Biochemist: The target is the UPF0145 protein Desti_0959: MFITTQDNFADHEIVQTLGIVKGNTVRARHIGKDIMAGLRNIVGGEIVEYTKMLAEAREQSLDRMIAEARKLGADGIVAMRMVTSTAGQTAAEILAYGTAVKLRKK

The starting binder is a nanobody: QGQLVESGGGLVQPGGSLRLSCADAGSTFSNYSMAWYRQAPGKERELVARISNTGTIYYADFVKGRFTISRDNAKSTLYLQMNSLKPEDTAMYYCARREYRGDLIEDYWGQGTRVTVSA

Structure prediction before any mutation:
């Protein structure tokens, strides 16, 4: 699966647009005792356990978007973006989205 | 297609175990996010597990503690320990290396190793 934040690929031609694809992961903004234990390991202003959890959420959202594109028979995704939002007062969402396309090599 | 070589597949009875290996002979293995995917006949290729270059791990929902992904950066090898195997786990299993180049994200695939779970 070829993926870019650009509108096109330098070495591939878009031959079909297949539609918008999305992948999301929702995490609680506070996860009880486990997050509090991680907050005590602050090193250089970084909360290491929280950094790891956010990295997992980004990877998961990306993989879910790719899975949606594969169901459409896509070769790639263009105009890919990642955004975060609040889902209610207690949860955060990481959303990946883009346009699924068919490609032909130039 | 890439320099990823999977091994360890085979025929196993339900409830059995297999350990898959993936050798990455031609790259700086420790810099890459690595994953196992599978494809059953007539189905789409699906993620099984991912392990980041920092060791962060994510599993598909259907794994539910039955499989364990790991990596040995010194040997440039990715592993999947599969326990409590079910007939629905029958598939071709693929190793994948994810590369990031600015805005371009590419996956490189191995040839796959076949896993068959049947009585």
């Amino acid at each position: 699966m070829f993926i870019t934040t650009q509108d096109n690929f330098a070495d591939h031609e878009i031959v079909q647009t297949l539609g918008i694809v999305k992948g999301n992961t929702v995490r609680a903004r506070h996860i009880g005792k486990d997050i509090m234990a991680g907050l005590r390991n602050i090193v250089g202003g970084e909360i290491v356990e929280y950094t790891k959890m956010l990295a997992e959420a980004r990877e998961q959202s990306l993989d879910r978007m790719i899975a949606e594109a594969r169901k459409l028979g896509a070769d790639g995704i263009v105009a890919m973006r990642m955004v975060t939002s609040t889902a209610g007062q207690t949860a955060a969402e990481i959303l990946a989205y883009g346009t699924a396309v068919k490609l032909r090599k130039k | 297609q890439g320099q990823l070589v999977e091994s360890g597949g085979g025929l196993v009875q339900p409830g059995g175990s297999l350990r898959l290996s993936c050798a990455d002979a031609g790259s700086t293995f420790s810099n890459y996010s690595m994953a196992w995917y599978r494809q059953a006949p007539g189905k789409e290729r699906e993620l099984v597990a991912r392990i980041s270059n920092t060791g962060t791990i994510y599993y598909a929902d259907f794994v539910k503690g039955r499989f364990t992904i790991s990596r040995d950066n010194a040997k440039s090898t990715l592993y999947l320990q599969m326990n409590s195997l079910k007939p629905e786990d029958t598939a071709m299993y693929y190793c994948a290396r994810r590369e990031y180049r600015g805005d371009l994200i590419e996956d490189y695939w191995g040839q796959g190793t076949r896993v068959t779970v049947s009585a």

Where do they meet?

Structural biologist: The target site has a helical face, including E56, E59, Q60, L62, D63, I66 and R70, and a strand running from M1 to T4, with F9 and D11 in a nearby loop. The nanobody's CDR2 and framework meet the helical face, while CDR3 reaches both helix and strand. Numbering is sequential along each chain, without an antibody scheme. Every structure and effect here comes from a computed assessment of the interface, not from measurement.

Biochemist: Each round mutates the best nanobody so far, the parent sequence. What does R50N in CDR2 do?

Structural biologist: It is predicted to destabilize the complex greatly. The binder's R50 lies against target E59 and forms salt bridges with both E59 and D63. Asparagine is shorter and neutral, so it probably cannot serve that acidic pair, and the variant has no reliable placement on the target.

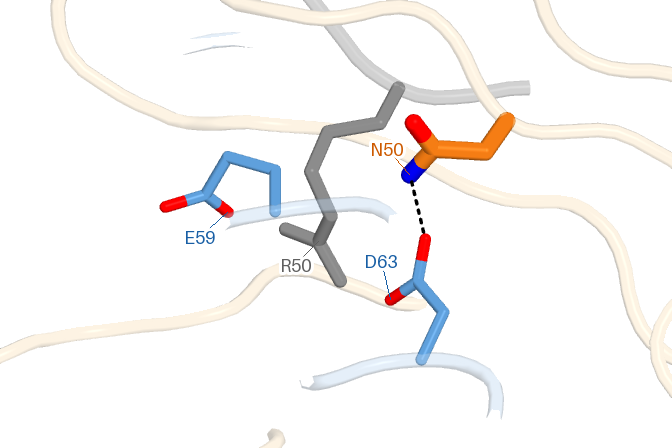
R50N is shown with the old side chain in gray, the new one in orange, and target E59 and D63 in blue. These views use one predicted model apiece and draw its polar contacts as dashes; a bond that most other predictions lack is treated as absent in the text.

Biochemist: What about Y58F, also in CDR2?

Structural biologist: The prediction is a less stable complex, though the loss is smaller. The binder's Y58 rests against target Q60. Phenylalanine keeps the ring and removes only the hydroxyl, which suggests that a polar tip suits this surface. The variant's position is too uncertain to confirm that.

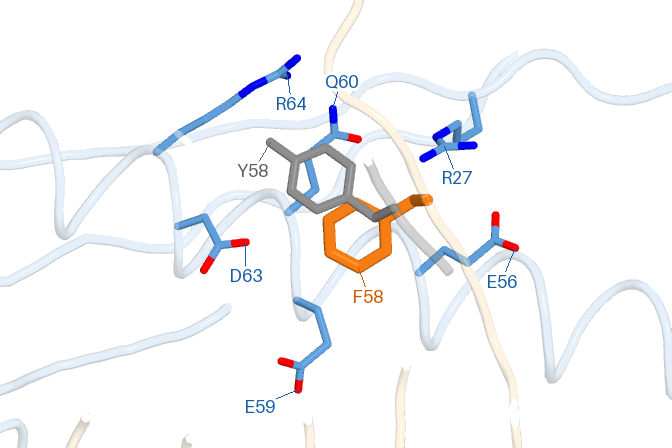
Y58F is shown with target residues including E56, Q60 and R64.

Biochemist: And R50W?

Structural biologist: Strong destabilization is predicted. Tryptophan offers plenty of surface for packing, but no positive charge for target E59 and D63, and no dependable arrangement emerges. Bulk apparently cannot replace the salt bridges.

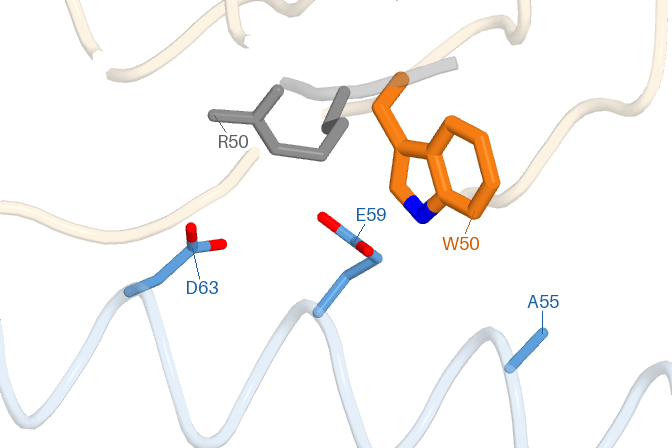
R50W is shown with target A55, E59 and D63.

Biochemist: How does R50H fare?

Structural biologist: It too is predicted to destabilize the complex severely, leaving the binding geometry unresolved. Histidine is mostly uncharged at neutral pH and has less reach than arginine, so it is probably a poor partner for the two target carboxylates.

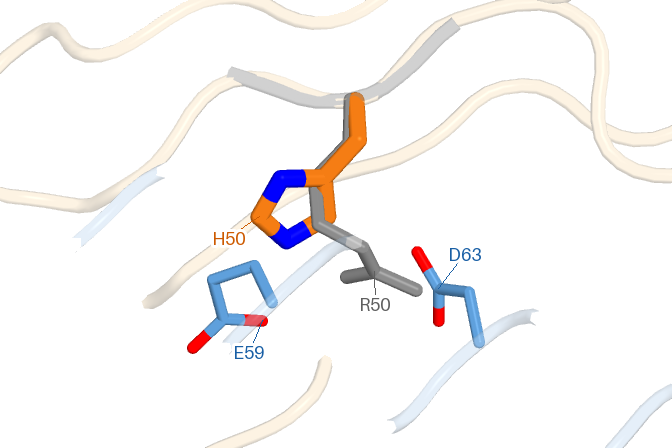
R50H is shown with target E59 and D63.

Biochemist: What happens with R98G in CDR3?

Structural biologist: Predicted stability falls steeply. The binder's R98 also forms salt bridges with target E59 and D63. Glycine removes that side chain and may loosen the loop as well, although the variant cannot be placed well enough to tell.

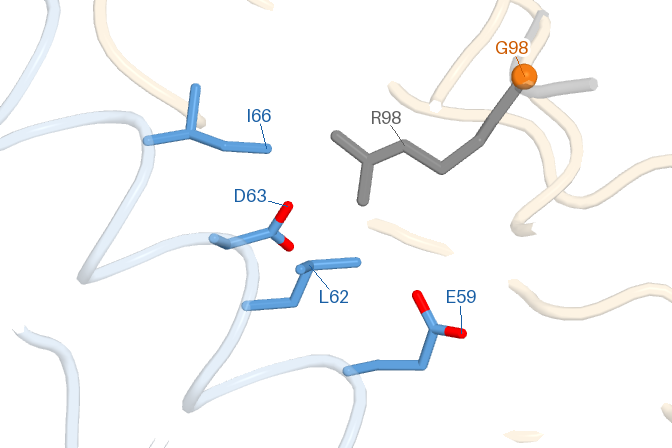
R98G is shown with target E59, L62, D63 and I66.

Biochemist: And R98T?

Structural biologist: Again the complex is predicted to be far less stable, with no trustworthy orientation. Threonine lacks glycine's flexibility, so the likelier cause in both cases is the missing long, charged side chain.

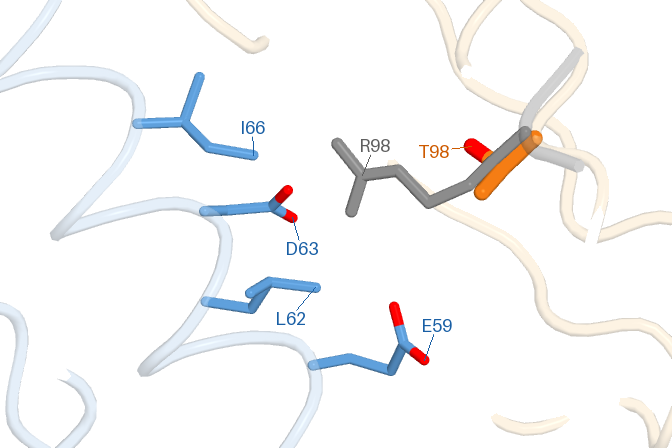
R98T is shown with target E59, L62, D63 and I66.

Biochemist: Back in CDR2, what does R50V do?

Structural biologist: It brings a large predicted destabilization, and its contacts cannot be read reliably. Valine is short and nonpolar, with little to offer target E59 and D63. Polar, aromatic and aliphatic replacements all fare badly here, which points to arginine's charge and reach. The starting design remains the parent sequence.

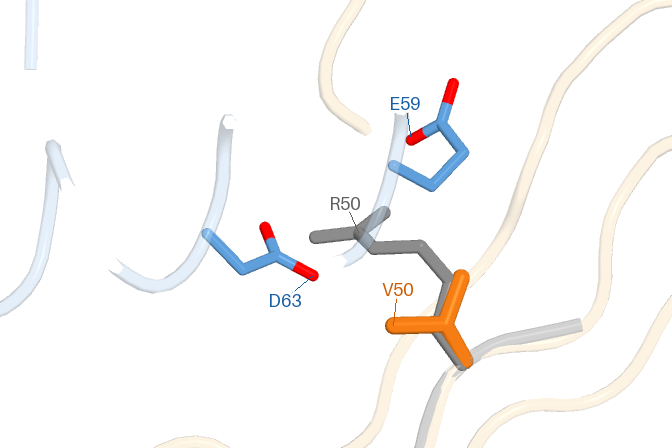
R50V is shown with target E59 and D63.

Biochemist: What about Y108W in CDR3?

Structural biologist: This mutation is predicted to stabilize the complex, and it enters the parent sequence. Neither ring touches the target consistently at this stage, so direct contacts don't explain the gain. Elsewhere, binder Y37 now meets target D63, and binder R98 adds a hydrogen bond to the backbone of target E59 and packing against L62. Binder L47 and T56 lose their contacts with target D63 and E56, respectively. The larger ring may shift how the nanobody sits.

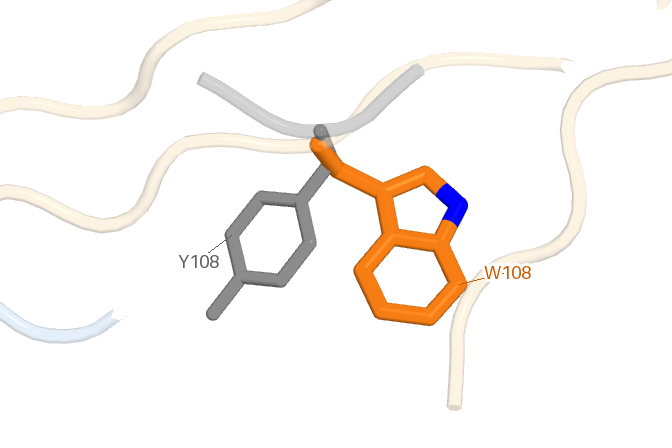
Y108W is shown with no target residue near enough to draw.

Biochemist: And its neighbor, D107N?

Structural biologist: That is predicted to destabilize the complex sharply. The binder's D107 makes a main-chain hydrogen bond to the backbone of target M1 and leans on I66. Asparagine is nearly the same size and could in principle do both, yet the variant finds no convincing fit. The carboxylate may matter, perhaps for loop shape, but those contacts don't show why.

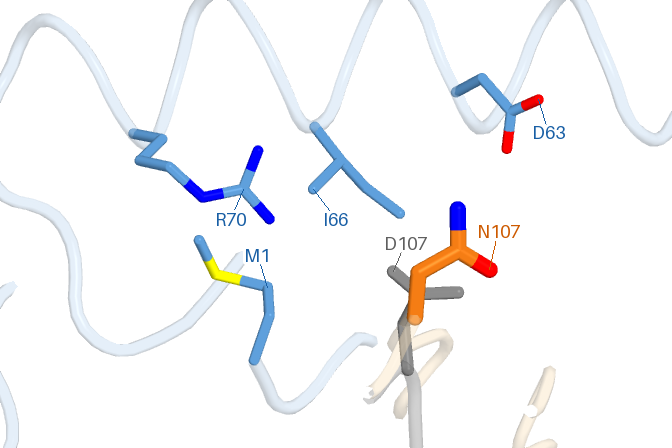
D107N is shown with target M1, D63, I66 and R70.

Biochemist: What does L104R in CDR3 do?

Structural biologist: The complex gains predicted stability, so L104R joins Y108W in the parent sequence. The leucine lies against target F2 and F9. Arginine keeps both contacts and adds a salt bridge to target D11. Its long hydrocarbon stem and charged tip plausibly suit an aromatic patch bordered by an acid. Among other shifts, binder S33 gains a hydrogen bond to target E59, while binder Y37 loses its contact with target D63.

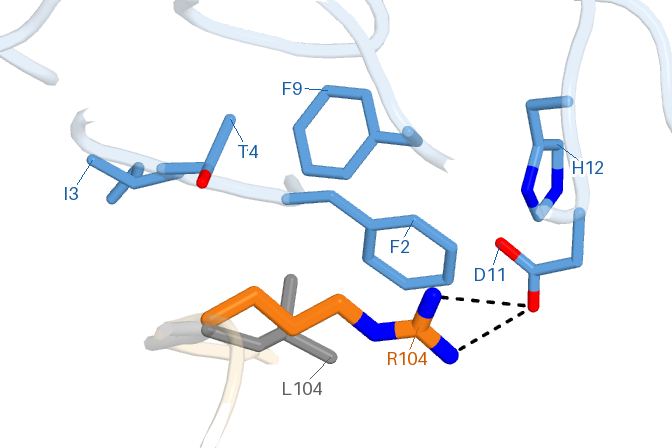
L104R is shown with target residues including F2, F9 and D11.

Biochemist: How does D107W fare?

Structural biologist: A much less stable complex is predicted. In the current parent sequence, D107 sits close to the like charge of target D63. Tryptophan removes that pairing, keeps the backbone bond to target M1 and touches I66, which all looks reasonable locally. However, binder S33, L47 and T56 lose contacts with the helical face. Together with D107N, this suggests that the aspartate helps set the wider geometry.

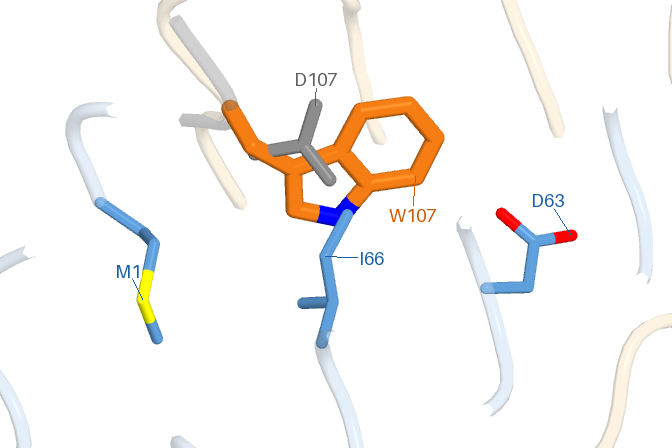
D107W is shown with target M1, D63 and I66.

Biochemist: What about D103L, in the same loop?

Structural biologist: It is predicted to destabilize the complex heavily. The backbone hydrogen bond from binder position 103 to target T4 survives, and leucine adds contact with target Q6. Binder W108, which by now touches target F2, loses that contact. These changes hardly explain so large a loss, though aspartate may support the loop's conformation.

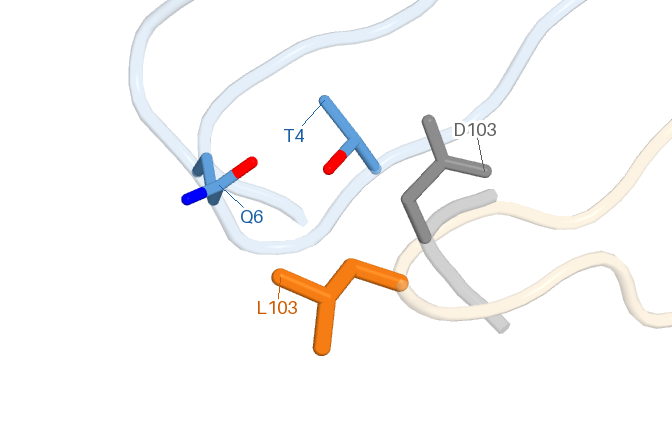
D103L is shown with target T4 and Q6.

Biochemist: And R98Y?

Structural biologist: The predicted destabilization is large. Tyrosine nestles against target L62, D63 and I66 and hydrogen bonds to D63, but the salt bridges to E59 and D63 are gone. Binder Y100 also loses its hydrogen bond to target E59. Added packing seems a poor exchange for positive charge here.

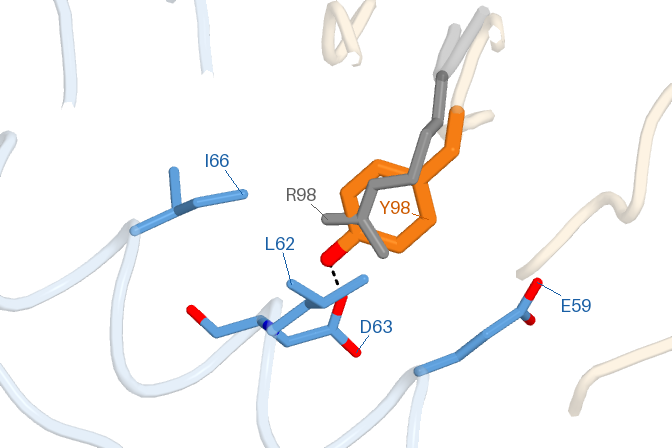
R98Y is shown with target E59, L62, D63 and I66.

Biochemist: What happens with S33L in CDR1?

Structural biologist: Stabilization is predicted, and the mutation is carried forward. Serine's hydrogen bond to target E59 gives way to leucine packing against the same residue. Glutamate has methylene groups that a nonpolar side chain can cover, and binder R98 already pairs with its charge, which may be why the exchange pays. Nearby contacts rearrange too: binder Y37 returns to target D63, and binder L47 moves from there to target Q60.

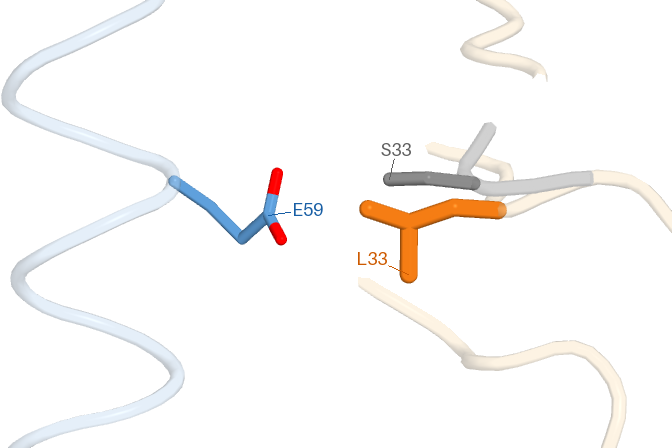
S33L is shown with target E59.

Biochemist: What does E106S in CDR3 do?

Structural biologist: Predicted stability is essentially unchanged, so the parent sequence keeps E106. Both glutamate and serine touch target F2, which suggests that this contact needs neither the charge nor the longer side chain.

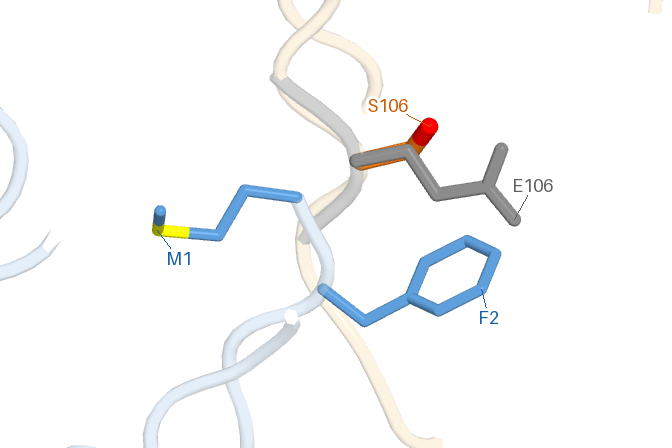
E106S is shown with target M1 and F2.

Biochemist: How about R98V?

Structural biologist: It is predicted to destabilize the complex drastically. In this parent sequence, R98 bridges target E59 and D63, hydrogen bonds to the E59 backbone and lies along L62. Valine has neither the charge nor the length for those jobs, which probably explains why no credible docking emerges.

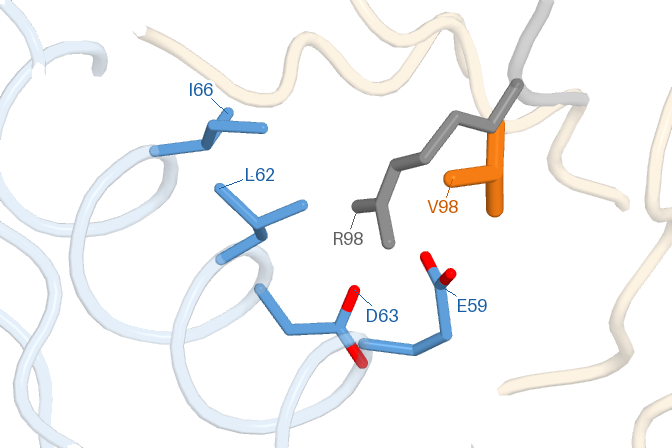
R98V is shown with target E59, L62, D63 and I66.

Biochemist: And Y100R in CDR3?

Structural biologist: The predicted effect is about neutral, and Y100 stays. Tyrosine hydrogen bonds to target E59 and rests against it, whereas arginine forms a salt bridge with it. The two ways of engaging that glutamate appear roughly equivalent.

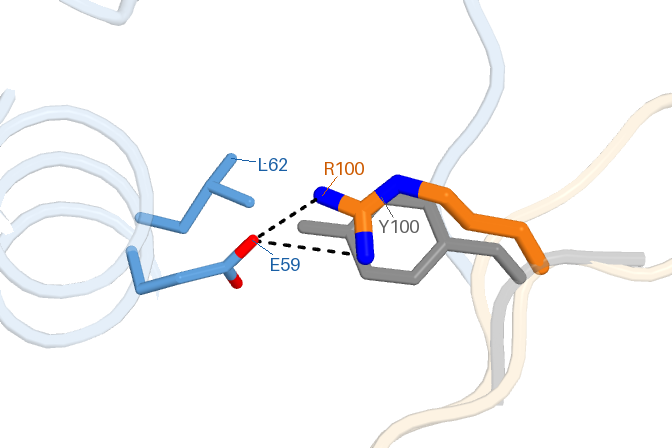
Y100R is shown with target E59 and L62.

Biochemist: Which design comes out best overall?

Structural biologist: The one carrying S33L/L104R/Y108W, whose complex is confidently modelled and predicted to be far more stable than the starting one. Its sequence is: QGQLVESGGGLVQPGGSLRLSCADAGSTFSNYLMAWYRQAPGKERELVARISNTGTIYYADFVKGRFTISRDNAKSTLYLQMNSLKPEDTAMYYCARREYRGDRIEDWWGQGTRVTVSA

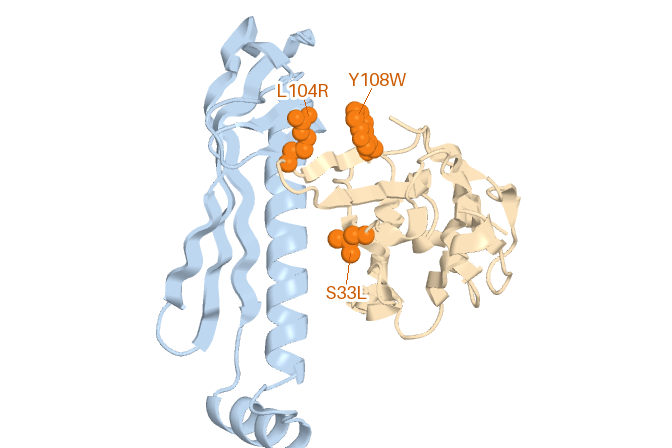
The whole final complex is shown with the target in pale blue, the binder in pale orange, and the S33L/L104R/Y108W side chains as orange spheres.

Biochemist: So what does this target want from a binder?

Structural biologist: On the acidic helical face, the predictions favor long, positive side chains at binder positions 50 and 98. In the final model, R50 pairs with target E56 and D63, and R98 with target E59 and D63. Around them, the binder does better with leucine than serine at 33, and with tyrosine than phenylalanine at 58.

Along the target strand, they favor a CDR3 whose I105 and D107 pair backbone to backbone with target I3 and M1. Arginine suits binder position 104, covering target F2 and F9 while reaching D11. Tryptophan is preferred at binder position 108, where it ends up against target F2.

The predictions tolerate serine at 106 and arginine at 100 in the binder. They argue against uncharged replacements for its R50 or R98, against leucine in place of its D103, and against giving up its D107, which forms a salt bridge with target R70 in the final model. At these charged positions, none of the bulky or nonpolar substitutes tried makes up for what it removes.